The target is a uL30-like ferredoxin-like fold protein of the large ribosomal subunit, from Nitrososphaerota.

Target sequence: MDKAPPIIVIRVRGPSGMDSETEYTLRLLNLKRANHAAILPLNPSVRGAIRKVDPYVTWGEATPEILVKLFRRADLQPGVKVEEELARLGVASYEELAEKICKGDLDVGVLRRIFKPAFRLHPPRGGFKGSIKRPVSQKGVLGYAGERIGRLIEAMC

Starting minibinder, 66 residues: MSRRRRRLSRAERERERRFEEAAEIWNEAVYAGEFPRELFEELVRGEFEIDDFIERLRRALEEIAQ

The two are predicted to dock like this:
């Protein structure tokens, strides 16, 4: 089973000056506030949605280590017993869940059985390493951040 | 919003409810595979008749699941 790999998308800007299409797209991605993150499959539909919100987010590929950090602070779906849901998925721990999501052995979508879709983060300690109004190519943080997303998540957890 | 109204009107609340319903379908579809771009664009522009649009979204989801 080939599954789209997980990405992490973080909203870094508030609503000032935002047009309605951008606002709706952020809501679709479950990014309703600055410093919220979403874990999403990198497929064409998600990529298209990210392009519409490019001026408001930073994103990159997930790693198992970073996913576990997000899981440990996550809000749970109502009534969820984590150990039971992990067992139903054939995993024993958050570490194993994260490994299987990243390898493509489990769909990113199974996370919605356990976690609420928005991961609430703190503002990054030490601040952002670049302007929140400029893309990465112009010494900012917006858009595709690649490996830098992991360091940012660590600063926001 | 605060400069126009503090509270949403009945029509605005209904539109928000319809958008949230459509967003749930879109979320389910996006994890299953590629979602038709035309329907995505209609959704984010918020210009649709809800009953027809919901049926079109569900049909698109069924086609993706195949």

The site spans the target helix bearing Y24, T25, R27, L28 and L29, the strand from I39 to P41, the helix from P44 to K52, and a helical patch around R112. The binder meets it with its first two helices and the loop between them.

All structures here are computed, and every effect comes from a model's rating of the predicted interface, not from measurement. Mutations are always in the binder, and each mutant is compared with the reference, the best design so far.

## Mutant 1

Q: What do E16R, E20Y and L43F do to the starting design?

A: The mutant scores far below it, and the model cannot place it reliably. In the reference, binder E16 and E20 both form salt bridges with target R27, while binder L43 rests against target L28. Removing both acids and putting a positive charge near R27 probably hurts, though the bulkier F43 may contribute.

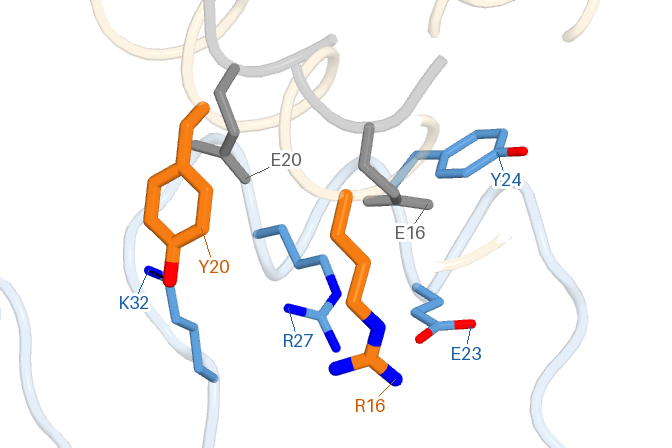
E20Y and E16R near target Y24, R27 and K32, with old side chains gray, new ones orange and target residues blue. Each close-up shows one of several predicted models, with close polar atoms joined by dashes; only those that persist from model to model count as bonds in the text.

## Mutant 2

Q: How does the combination of R5G, A32I and R45S fare?

A: Predicted affinity rises, and this mutant becomes the reference. Binder positions 5 and 32 have no lasting target contact before or after. Binder R45 gives up a salt bridge with target E21, leaving a serine that only grazes target E21 and Y24. That bridge seems dispensable, but the contacts do not explain the gain.

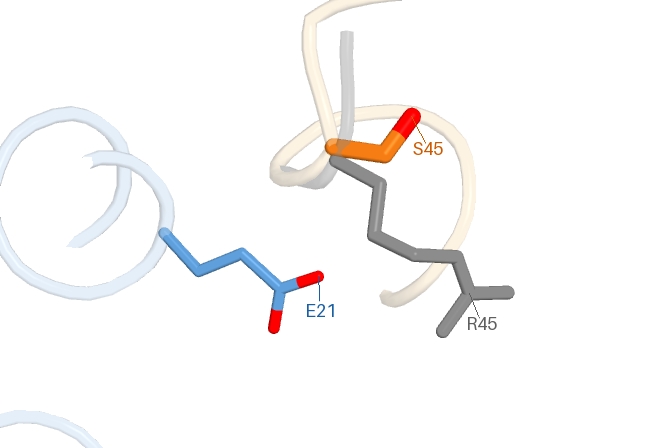
R45S beside target E21.

## Mutant 3

Q: What follows from L43A with E47S?

A: A large predicted loss, with no dependable binding mode. Binder L43 lies against target L28 in the reference, whereas binder E47 has no steady partner. Trimming the nonpolar leucine is the more obvious suspect, but the two mutations are not separated here.

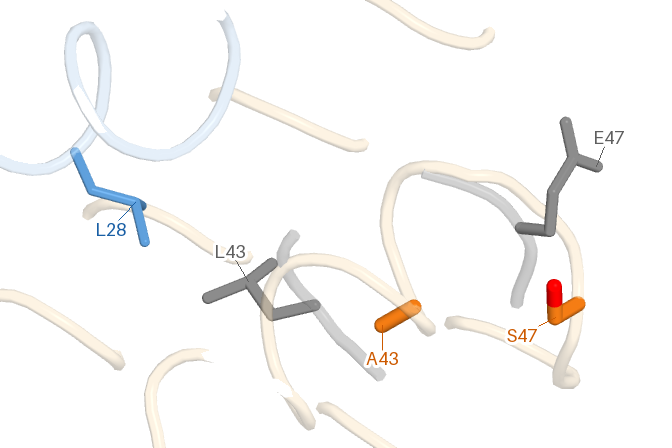
L43A and E47S, overlaid on the reference pose, with target L28.

## Mutant 4

Q: What if L43A comes with F35V and R37D?

A: The mutant ranks about level with the reference, which stays. Binder A43 still reaches target L28, V35 keeps the backbone hydrogen bond to target S45, and position 37 remains off the interface. Binder A23 now settles against target L28, and binder Y31 gains a hydrogen bond to the backbone of target I39. These additions may offset the smaller side chain at 43.

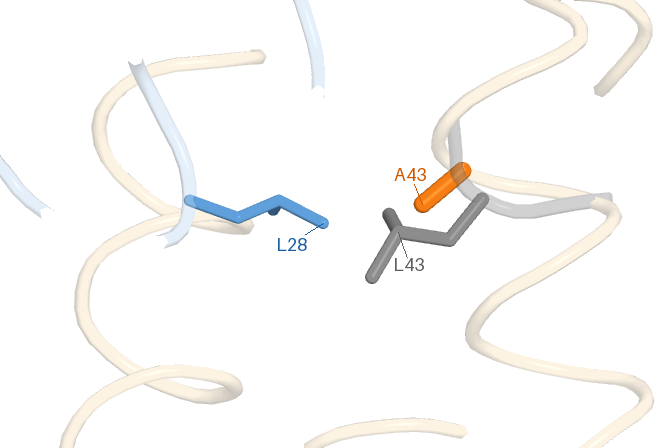
L43A beside target L28.

## Mutant 5

Q: Where do A23I, V30H and G46Y place the design?

A: It ranks far lower, and its position on the target is uncertain. In the reference, binder V30 fits against target S45 and V46 and makes a backbone hydrogen bond to target N43. Binder A23 and G46 skim target L28 and Y24, respectively. All three replacements are larger and histidine adds polarity, so crowding is plausible, though no single mutation can be blamed.

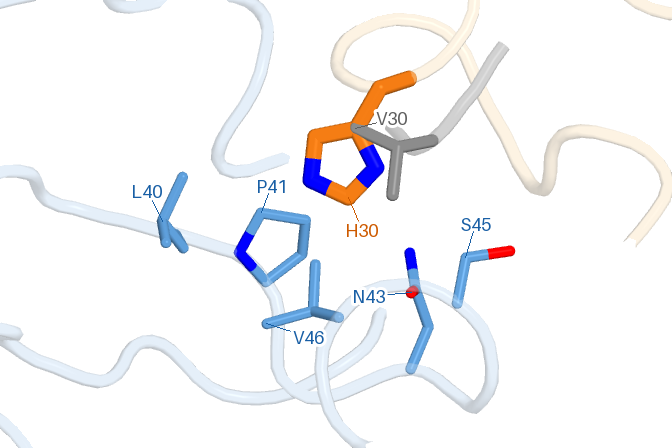
V30H among target L40, P41, N43, S45 and V46.

## Mutant 6

Q: What is the effect of E20Y with E41D?

A: The predicted effect is strongly negative, leaving no trustworthy pose. Tyrosine cannot replace the salt bridge from binder E20 to target R27. Binder E41 pairs with target K52 while lying near the like-charged target E21, and a shorter aspartate may upset that balance. E20Y also appears in mutant 1, which casts suspicion on it without isolating it.

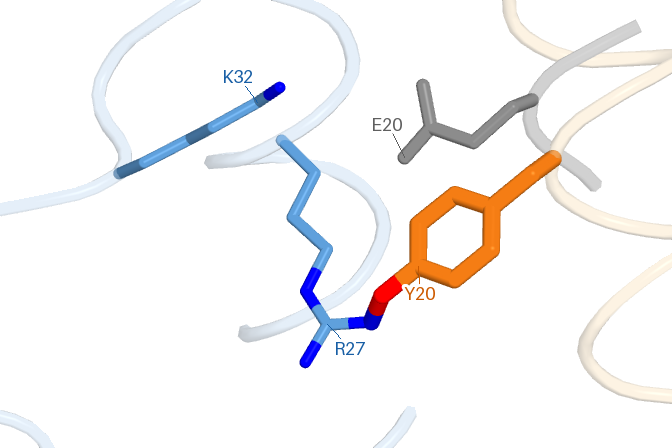
E20Y near target R27 and K32.

## Mutant 7

Q: How do E16A and L43F compare with the reference?

A: The pair scores far below it, and the docking becomes unreliable. Alanine removes the charge that binder E16 offers target R27, and phenylalanine adds bulk where binder L43 meets target L28. Either could be responsible.

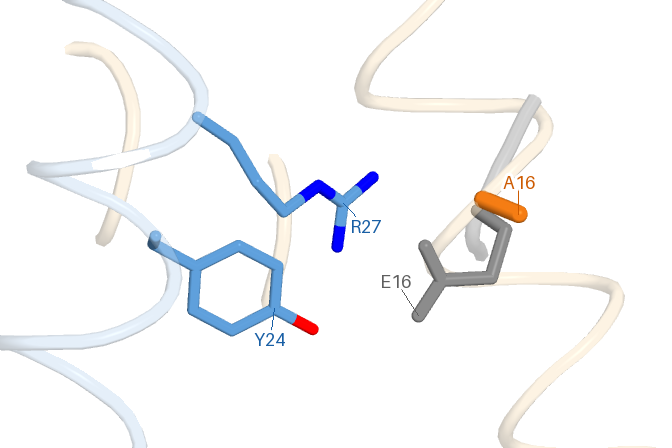
E16A, overlaid on the reference pose, with target Y24 and R27.

## Mutant 8

Q: What does F40K do by itself?

A: Predicted affinity falls sharply, and the model finds no convincing placement. Binder F40 sits between two target helices, touching T25, L28, A49 and K52. Lysine likely fits poorly because it brings a charge into a largely nonpolar pocket, next to the positive target K52.

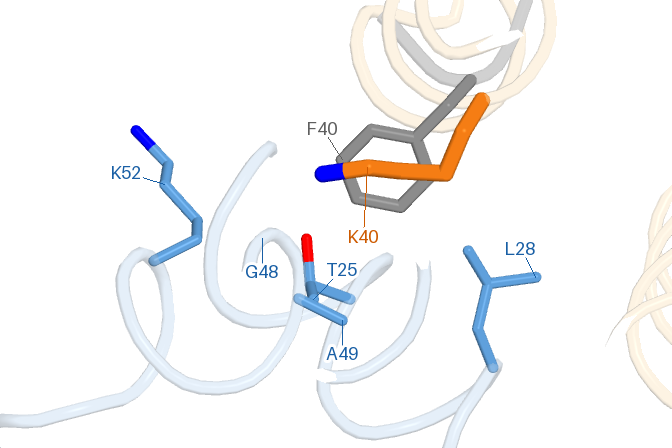
F40K among target T25, L28, G48, A49 and K52.

## Mutant 9

Q: What happens with F19I alone?

A: The result is a large predicted loss, with the pose in doubt. The ring of binder F19 lies against target Y24, R27 and L28. Isoleucine is also hydrophobic, so shape probably matters: a shorter, branched side chain may not cover the same surface.

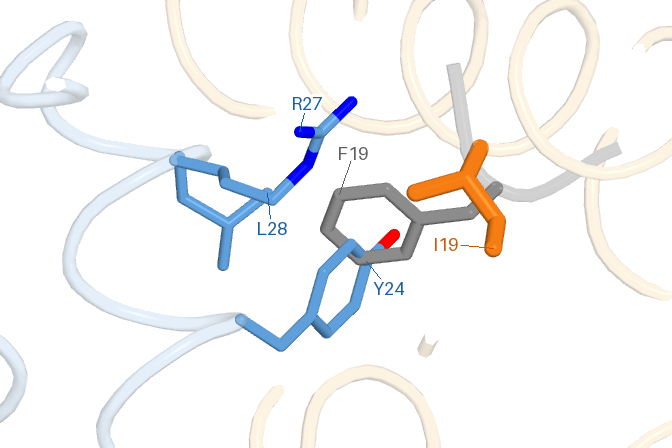
F19I against target Y24, R27 and L28.

## Mutant 10

Q: How does L43A fare without other mutations?

A: It ranks far lower and has no reliable pose. This isolates the cost of shortening binder L43, presumably through poorer cover of target L28, and could account for mutant 3. Mutant 4 carries the same alanine without a loss, so F35V, R37D or both appear to compensate.

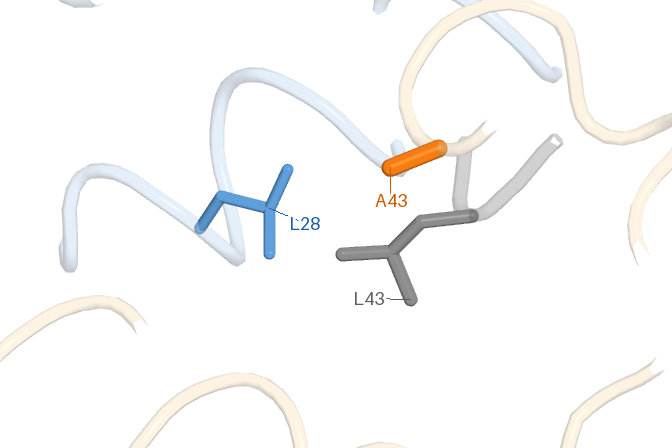
L43A on its own, next to target L28.

## Mutant 11

Q: What comes of R15I, S45V and G46A?

A: The predicted effect is heavily negative, and the complex is uncertain. In the reference, all three binder residues just brush target Y24, with S45 also near target E21. Such light contacts do not explain the drop. Valine is a poor helix former and glycine allows unusual backbone angles, so the turn after the binder's second helix may be strained.

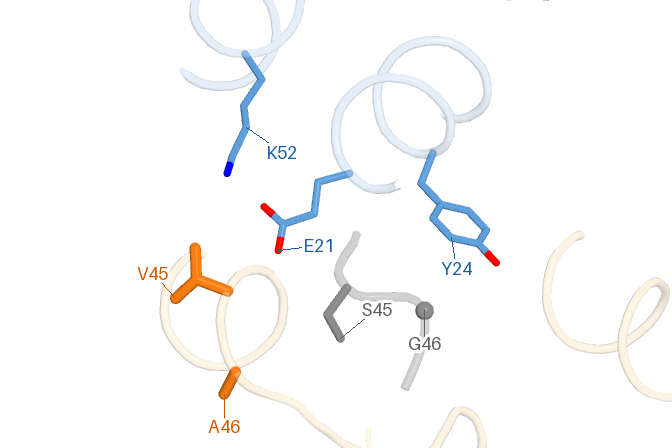
S45V and G46A, overlaid on the reference pose, with target E21, Y24 and K52.

## Mutant 12

Q: How does the design respond to R15K, E20M and F40M?

A: Predicted affinity falls steeply, with no well-defined pose. R15K keeps the charge at a position that only grazes target Y24. E20M removes a salt bridge to target R27, and F40M puts a flexible chain in place of the ring between target L28 and A49. The latter two look likelier causes, but their shares are unknown.

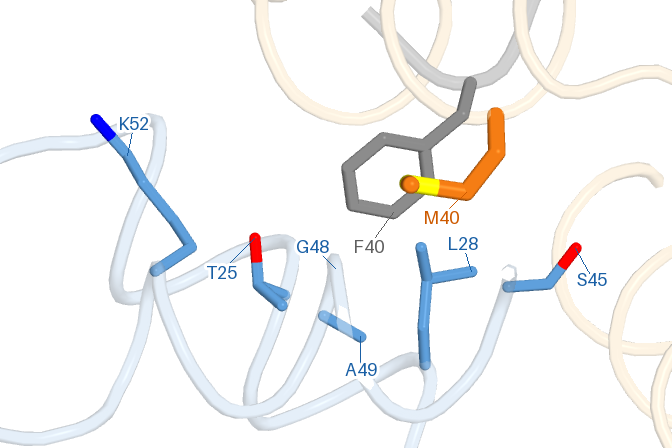
F40M among target T25, L28, S45, G48, A49 and K52.

## Mutant 13

Q: What does F19W change?

A: The mutant scores below the reference. Binder W19 touches target Y24, R27 and L28 just as phenylalanine does, so the contacts alone do not explain the loss. Taken with the larger drop for F19I, this suggests that the patch favors an aromatic ring of phenylalanine's size.

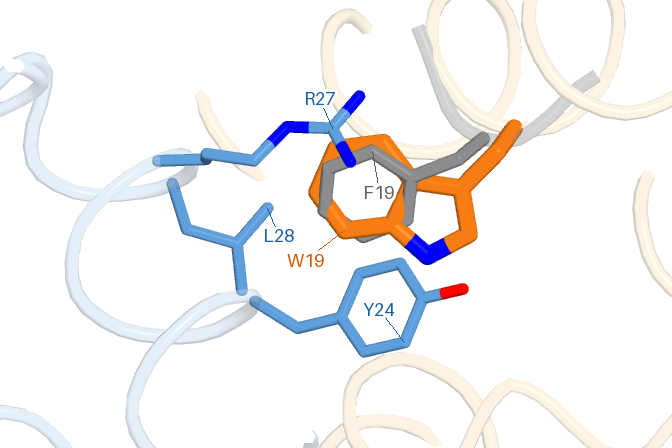
F19W against target Y24, R27 and L28.

## Mutant 14

Q: What do F35V and D52G do together?

A: They give a predicted gain, and both are carried into the new reference. Binder V35 keeps its hydrogen bond to target S45, which uses the backbone and needs no ring. Position 52 stays off the interface. Binder A23 closes on target L28, and binder Y31 bonds to the backbone of target I39. Mutant 4 shows the same additions, pointing to the shared F35V as their source, although D52G may contribute to the gain.

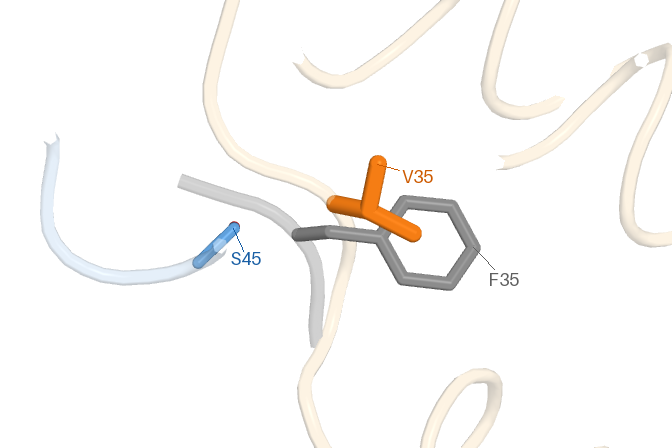
F35V beside target S45.

## Mutant 15

Q: How do N27S, E28H and L43F affect the design?

A: It ranks far lower. Binder S27 retains hydrogen bonds to target N30 and R112 but loses the asparagine's bond to the backbone of target L28. Binder position 28 only skims target R112 either way.

Binder F43 touches target Y24 as well as L28, and its neighbors shift: binder V44 trades target Y24 for K52, binder F40 gains target G48, and binder W26 loses target A49. The lost bond and the repacking are both plausible causes.

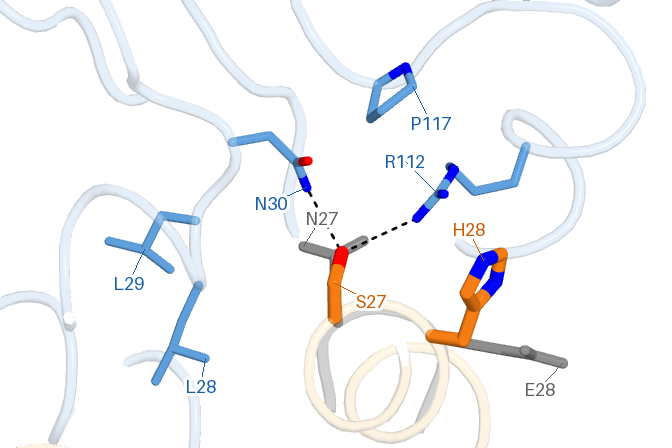
N27S and E28H near target L28, L29, N30 and R112.

## Mutant 16

Q: What is the effect of F53L?

A: Predicted affinity rises, making this the reference. Position 53, in the binder's third helix, has no steady target contact as either residue. Elsewhere, binder E24 gains a salt bridge with target R112. The effect is presumably indirect, perhaps through altered packing among the binder's own helices.

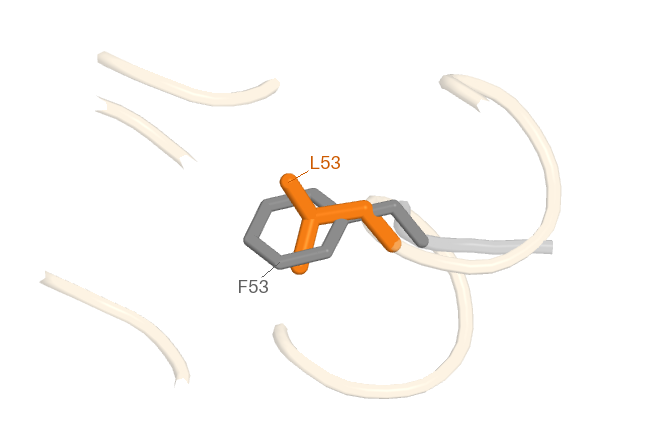
F53L, with no target residue close enough to be drawn.

## The resulting design

The best design is mutant 16, carrying R5G, A32I, F35V, R45S, D52G and F53L. It ranks far higher than the start, and its predicted interface is confident.

Final sequence: MSRRGRRLSRAERERERRFEEAAEIWNEAVYIGEVPRELFEELVSGEFEIDGLIERLRRALEEIAQ

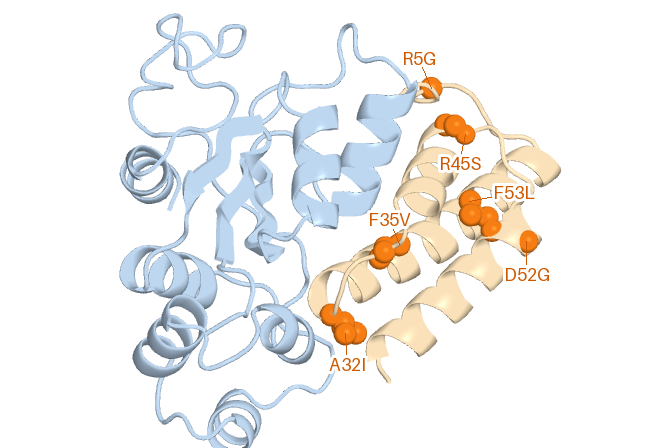
The final complex, with the target pale blue, the binder pale orange and side chains that differ from the start as orange spheres.

## What this target wants

The predictions favor nonpolar cover around target L28, supplied by binder F19, A23, W26, F40, L43 and V44. Single mutations support phenylalanine at 19 over isoleucine or tryptophan, phenylalanine at 40 over lysine, and leucine at 43 over alanine, although alanine is tolerated in one combination. Every mutant with F43 loses, always alongside other mutations.

Around that patch, the predictions favor acids facing the target's positive residues: binder E16 and E20 for target R27, binder E24 for target R112, and binder E41 for target K52. They also favor keeping binder N27 and Y31 for hydrogen bonds to the target backbone, and a compact V30 against target S45 and V46. This evidence comes from combined mutations or modelled contacts, so it is less direct.

Changes to avoid, on these predictions, are a charge at binder position 40, loss of the acids facing target R27, and added bulk across the close-fitting positions 23, 30 and 46. The predicted gains leave the central side chains intact and come from the rim or from within the binder.